The target was ribonuclease H: MLHIYVDGSCIGNQNVDAETPAGWGVVIITGSNDLGRGNGEILHEFHGKVITDSEDSNFIGAEVGSNNTAELTAFAEALRWALTEGGESEIIIKTDSQYAGNQATGAWKAKANRELVAHVQSLWKEVSELRNLSWEHVKAHSGHRWNERADHLAIRAANDEPPKSLSFWKPGQR

The starting design was a 74-residue minibinder: MTKEEKIKALYKEFKETAKEVIKILKERDEKKYKFMMKIAKHLKEKLEKGTLEEPIIELHLERAKKELKKLKEQ

Structure prediction before any mutation:
Amino acid sequence: MLHIYVDGSCIGNQNVDAETPAGWGVVIITGSNDLGRGNGEILHEFHGKVITDSEDSNFIGAEVGSNNTAELTAFAEALRWALTEGGESEIIIKTDSQYAGNQATGAWKAKANRELVAHVQSLWKEVSELRNLSWEHVKAHSGHRWNERADHLAIRAANDEPPKSLSFWKPGQR
Amino acid sequence: MTKEEKIKALYKEFKETAKEVIKILKERDEKKYKFMMKIAKHLKEKLEKGTLEEPIIELHLERAKKELKKLKEQ
Repeated sequence: MLHIYVDGSCIGNQNVDAETPAGWGVVIITGSNDLGRGNGEILHEFHGKVITDSEDSNFIGAEVGSNNTAELTAFAEALRWALTEGGESEIIIKTDSQYAGNQATGAWKAKANRELVAHVQSLWKEVSELRNLSWEHVKAHSGHRWNERADHLAIRAANDEPPKSLSFWKPGQR
Repeated sequence: MTKEEKIKALYKEFKETAKEVIKILKERDEKKYKFMMKIAKHLKEKLEKGTLEEPIIELHLERAKKELKKLKEQ
């Protein structure tokens, strides 16, 4: 089983627009997890900015930078990885966003971000047809090491800054 | 070009790319090989049923090309 922690971050999440900086992070863990306190190891991690330019080849429907578009984008990027990577392993995506998880699975009807949500739902459907896929809510700011690592990746991306390497990073650092 | 014709063209390109990837993976990585075989079967079935969507085949093609480039660099 692979535990995939996703998180999104936004700089100034009031009156958001296409120029609002937002980023996402993905952390993939193999082995014992124990709410991020186990002996699990990072198999892979990656991050990026939320792309709001509809002419960008990487645009997936995020029209603005926001907490919600960052969380949805992080979820989409995890699903894109899971589409072809990790072999036949079961996948559980872990997020502190009830919004992202419930929108991705279609449990909630989209009122905003409809194009982005539709994209995430299409990815969810495709990945779940190829492998065992689930998601789980994790409580934000609760000492979950790997959720906090994903947060670090996301905020650094939003700020156009490189993340700290794992050996120099301490849980809780942004 | 119709959507159906575009999807068939993308699928043909995917099949050609995936054939090369599968050949290399069979010798190097049995887990990735088996999963790639599963993907190829899955996409063939969706094409035959008429349920293969353009964004999905585009994504699988992009991933297959990236994997092939990576494998050729090793």

The site lay on two helical stretches of the target, Arg80 to Glu85 and His119 to Leu130, with loop residues Gly86, Glu88 and Arg131 alongside. It combined hydrophobic Leu83, Leu123 and Leu130 with many charged side chains, mostly glutamates. The binder met it with helices 2 and 3. Residues numbered 80 or above are the target's throughout, and lower numbers are the binder's. All structures and effects on binding described here were computed, not measured.

The first mutant, A9K, changed a binder alanine in helix 1 that had no lasting contact with the target. Predicted affinity was essentially unchanged, and the starting design remained the reference, meaning the best design so far. Lys9 did not engage the target either, which probably explains the indifference.

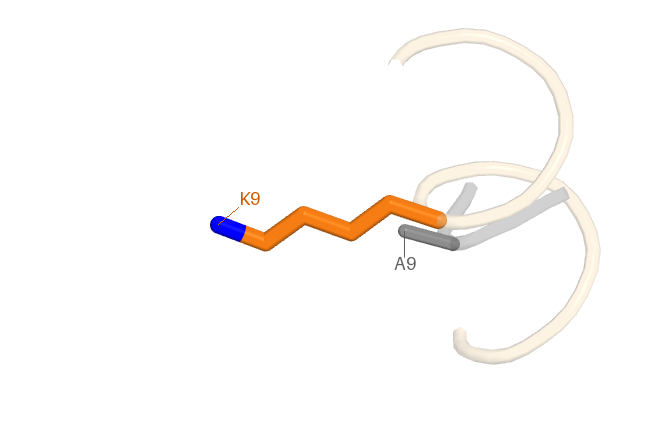
A9K, with no target residue near enough to draw; close-ups show the old side chain in gray, the new in orange and target residues in blue. Here and below, any dashes link polar atoms that lie close in one sampled model; the text counts only contacts that most of the models share.

K46H replaced a helix 2 lysine that formed salt bridges with target Glu126 and Glu129. The mutant ranked level with the reference and was not kept. His46 hydrogen-bonded to Glu129, perhaps making up for the lost charge pairs.

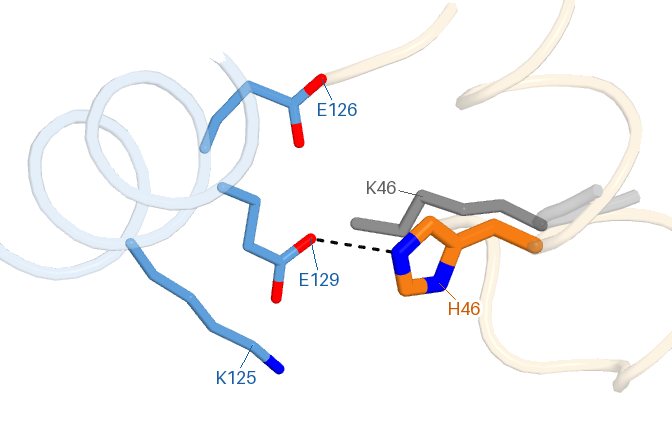
K46H beside target Lys125, Glu126 and Glu129.

L43A shortened a helix 2 leucine that only grazed target Glu126. Predicted affinity was higher, and this became the reference. Ala43 made no persistent contact, but binder His42 and Glu53 gained hydrogen bonds to target Glu129 and Ser122 respectively, while the Lys32 salt bridge to Glu85 disappeared. Removing bulk may have let the helices settle differently against the site.

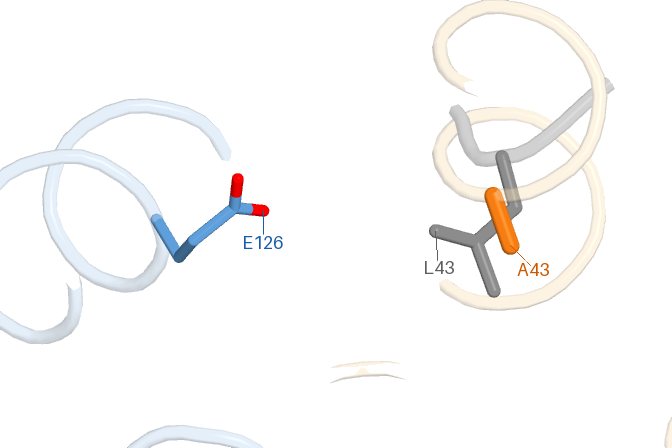
L43A beside target Glu126.

F35D+E53I+L59I altered three binder residues: Phe35 in helix 2, which rested on target Thr84, Gly87 and Glu88; loop residue Glu53, bonded to Ser122; and Leu59 in helix 3, against Arg80 and Leu83. The mutant ranked higher, and all three changes were carried forward. Asp35 sat near the like-charged Glu88, Ile53 hardly reached Ser122, and Ile59 kept leucine's partners. Those contacts did not explain the gain, though new ones from binder Ile56 to Leu123 and His60 to Glu126 may have contributed.

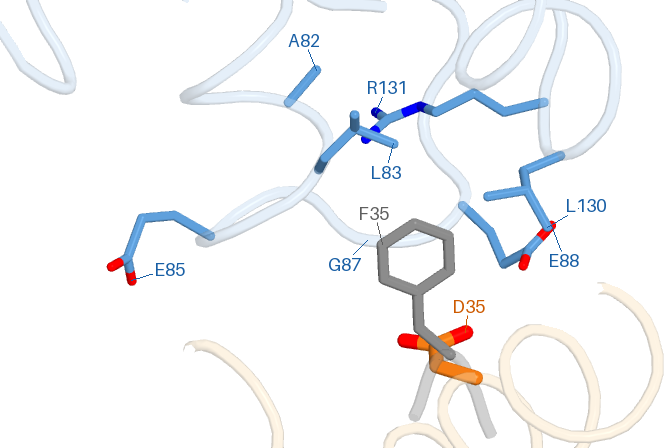
F35D among target residues including Gly87, Glu88, Leu130 and Arg131.

In D35H+I59W+K66Y, the changes fell on the aspartate near target Glu88, the isoleucine against Arg80 and Leu83, and a helix 3 lysine paired with Glu85. Predicted affinity was much lower. His35 hydrogen-bonded to Glu88 and the Thr84 backbone, and Trp59 to the Arg80 backbone, but Tyr66 found no partner and binder His60 let go of Glu126. The losses may have outweighed the new bonds, although no single change could be blamed.

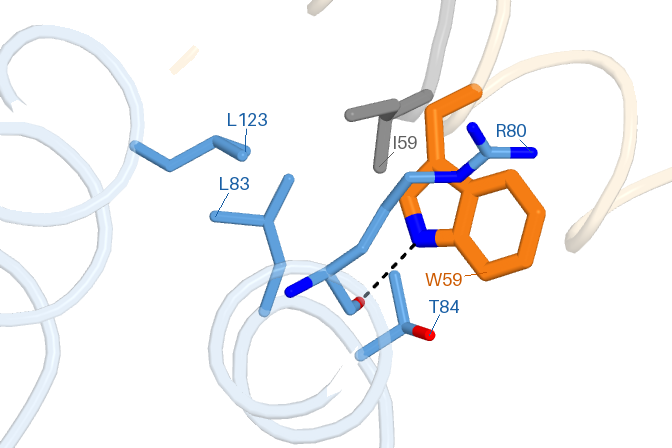
I59W with target Arg80, Leu83, Thr84 and Leu123.

D35L+I59L+K66L put leucine at the same three positions, which faced target Glu88, the Arg80 and Leu83 patch, and Glu85. It ranked far below the reference. The binder shifted, leaving Leu35 on Gly86, Leu59 on Thr84 and Leu66 unengaged, while His42 and Lys46 lost their hold on target Glu129. Replacing charged side chains with hydrophobic ones plausibly removed interactions that positioned the helices.

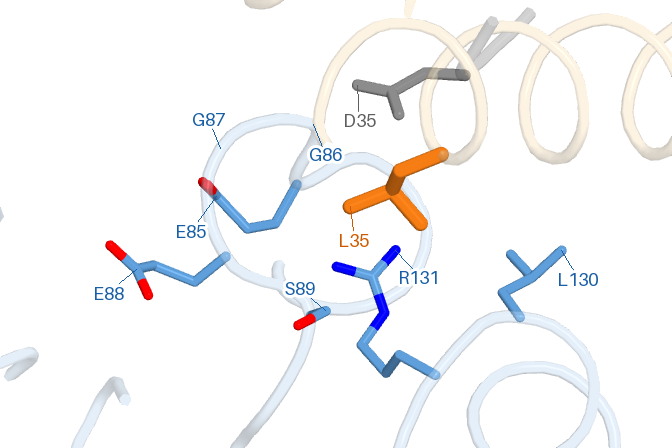
D35L near target Glu85 to Ser89, Leu130 and Arg131.

H42K exchanged a helix 2 histidine that hydrogen-bonded to target Glu126 and Glu129 and lay against Glu129 and Leu130. Predicted affinity held about steady, so the reference stood. Lys42 only brushed Glu129 and Leu130, but gains elsewhere, including a salt bridge from binder Asp35 to Arg131, may have compensated.

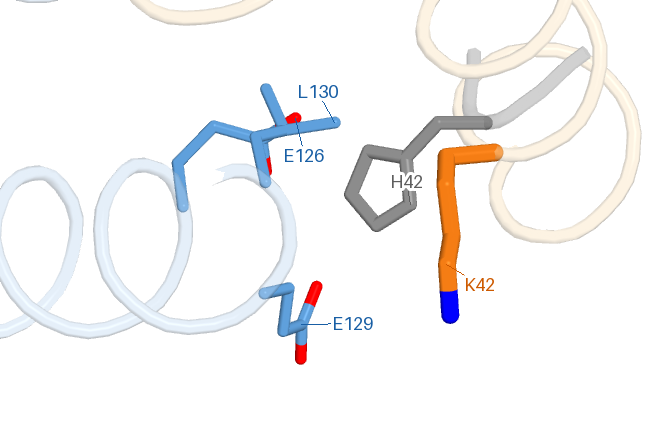
H42K with target Glu126, Glu129 and Leu130.

I53S placed a small polar residue in the binder's loop, where isoleucine had made glancing contact with target Ser122. The ranking hardly moved, and Ile53 stayed. Ser53 had no regular partner, suggesting that the isoleucine's bulk had contributed little.

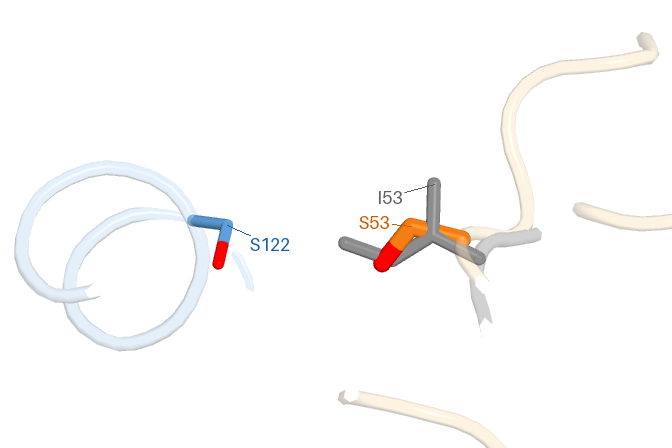
I53S beside target Ser122.

E62P substituted a helix 3 glutamate that formed a salt bridge with target Arg80. This mutant ranked far lower, and its position on the target could not be modelled reliably. Proline lacks the backbone hydrogen that helical bonding needs, so it probably disturbed helix 3 as well as removing the charge.

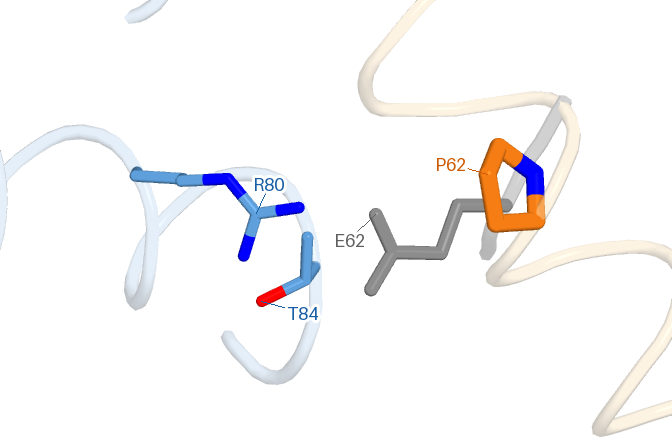
E62P laid onto the reference's pose, near target Arg80 and Thr84.

I53E+I59L restored two starting residues, replacing the isoleucine that skimmed target Ser122 and the one against Arg80 and Leu83. Predicted affinity was higher, making this the reference. Glu53 again hydrogen-bonded to Ser122, and Leu59 reached Thr84 as well as Arg80 and Leu83; either could have helped. Binder Asp35 packed against Glu88 and paired with Arg131, while Glu62 lost its bridge to Arg80. Only F35D now separated this design from the lower-ranked L43A mutant, so the aspartate could be credited in its own right.

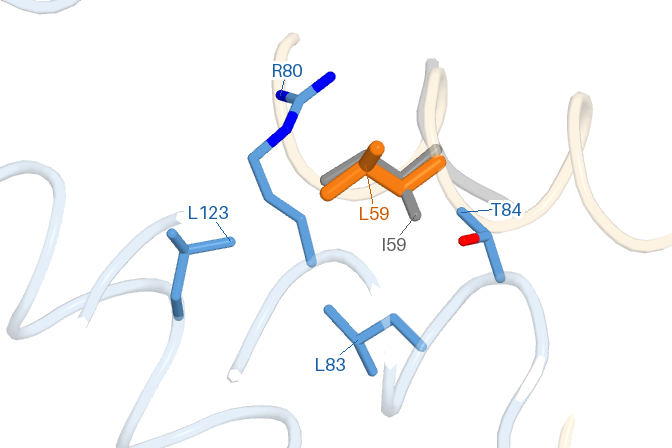
I59L with target Arg80, Leu83, Thr84 and Leu123.

K46H+E62N changed the lysine bridging target Glu126 and Glu129 and the glutamate that now leaned on Thr84. The pair ranked much lower. His46 kept a hydrogen bond to Glu129, Asn62 made no lasting contact, and binder Leu59 came off Thr84. Since K46H alone had been neutral, E62N or the combination was the likelier cause, though that earlier comparison used a different reference.

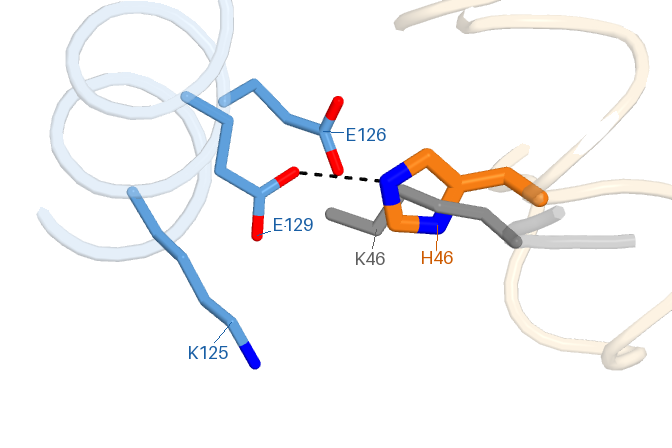
K46H, from K46H+E62N, near target Lys125, Glu126 and Glu129.

K66L, this time alone, replaced the binder's salt-bridge partner for target Glu85. Predicted affinity was lower. Leu66 did not engage the target, and binder Asp35, Pro55 and Leu59 each lost some packing. As with tyrosine earlier, an uncharged side chain apparently could not take over lysine's role opposite the glutamate.

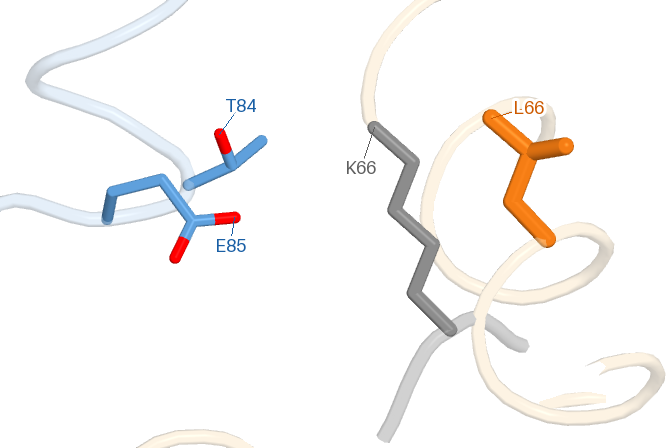
K66L beside target Thr84 and Glu85.

K46W+L59I swapped the lysine paired with target Glu126 and Glu129 and the leucine covering Arg80, Leu83 and Thr84. The result ranked far below the reference. Trp46 lay against Glu126, Ile59 missed Thr84, and the binder moved, breaking the link from Asp35 to Arg131. A bulky, uncharged ring facing two glutamates may have driven the shift, but its effect was not isolated.

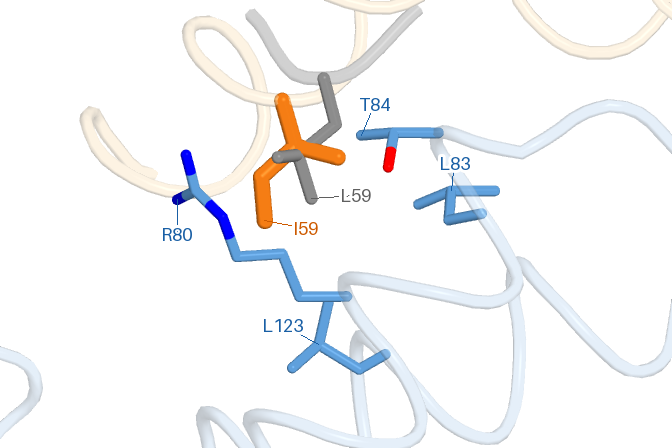
L59I with target Arg80, Leu83, Thr84 and Leu123.

H42R changed the histidine that hydrogen-bonded to target Glu126 and Glu129 and touched Leu130. It ranked lower. Arg42 formed salt bridges with both glutamates but no longer packed against Leu130, and binder Lys38 lost its hydrogen bond to that residue's backbone. Because lysine had been tolerated in an earlier reference, arginine's size or shape seemed a likelier problem than its charge.

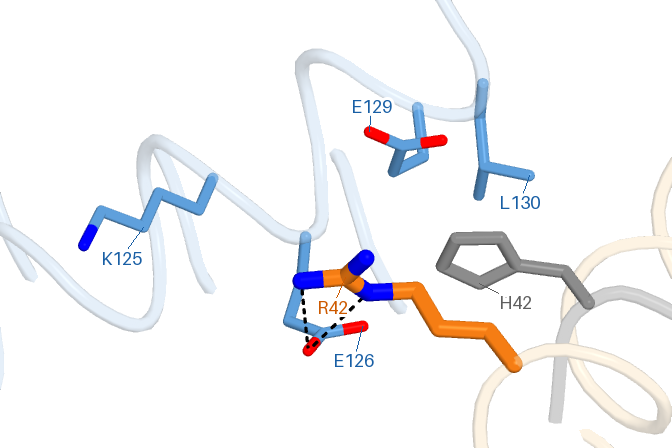
H42R among target Lys125, Glu126, Glu129 and Leu130.

D35T replaced the aspartate that lay against target Glu88 and paired with Arg131. Predicted affinity was far lower. Thr35 made only faint contact with Thr84 and Glu88, and binder Pro55 and Leu59 lost some packing. The carboxylate probably helped seat helix 2 by Arg131, although that bridge had appeared in H42K and I53S without raising their rank.

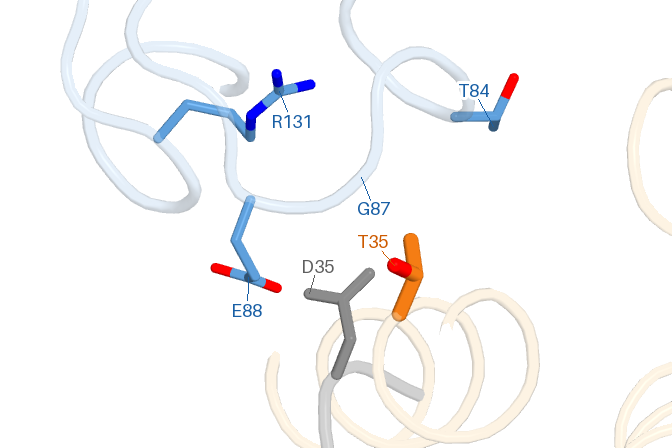
D35T near target Thr84, Gly87, Glu88 and Arg131.

E53R+L59V altered the glutamate bonded to target Ser122 and the leucine on Arg80, Leu83 and Thr84. This mutant ranked much lower. Arg53 touched Ser122 without the hydrogen bond, and the shorter Val59 did not reach Thr84. Either loss could have mattered, and the return of binder Glu62's bridge to Arg80 did not offset them.

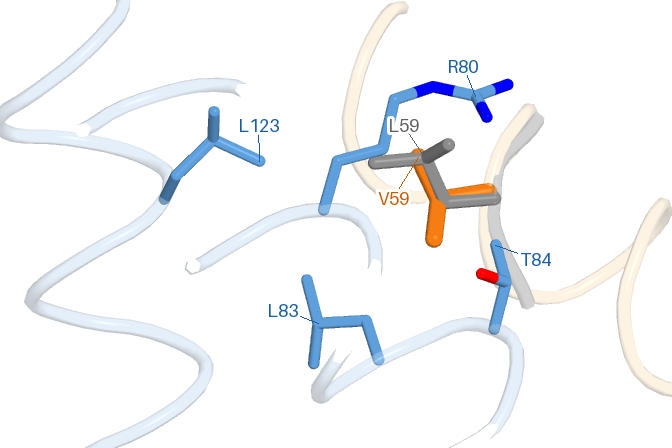
L59V with target Arg80, Leu83, Thr84 and Leu123.

The best design overall was the reference produced by I53E+I59L, which differed from the start only by F35D+L43A. It ranked far higher than the starting design, and its interface was predicted with confidence.

Its sequence was: MTKEEKIKALYKEFKETAKEVIKILKERDEKKYKDMMKIAKHAKEKLEKGTLEEPIIELHLERAKKELKKLKEQ

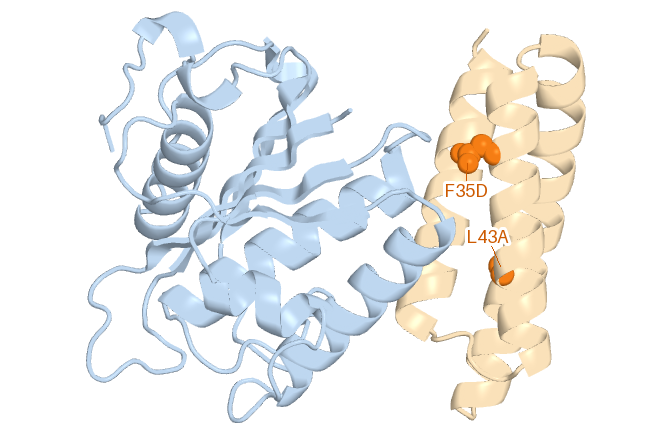
The final complex, with the target pale blue, the binder pale orange and the side chains changed by F35D+L43A as orange spheres.

The predictions favored a modest hydrophobic center surrounded by well-placed polar groups. On binder helix 3, Ile56 packed against target Leu123 and Glu126, and Leu59 against Arg80, Leu83 and Thr84. Leucine looked the best fit at 59, although that position was never changed alone. His60 hydrogen-bonded to Glu126, Arg63 bonded to the backbone of Ala82, Leu83 and Gly86, and position 66 favored lysine opposite Glu85. In the loop, Glu53 supplied a hydrogen bond to Ser122.

On helix 2, the clearest predicted preferences were aspartate at 35, near target Arg131, and a small side chain at 43. Lys38 held the Leu130 backbone, while His42 and Lys46 met Glu126 and Glu129, with histidine or lysine tolerated at either position in single changes. The predictions argued against proline at 62, threonine at 35, arginine at 42 and leucine at 66. Less certainly, since they appeared only in combinations, they also disfavored tryptophan at 46 or 59, valine at 59, arginine at 53 and asparagine at 62. Extra salt bridges or hydrogen bonds did not guarantee higher predicted affinity when existing contacts were lost along the way.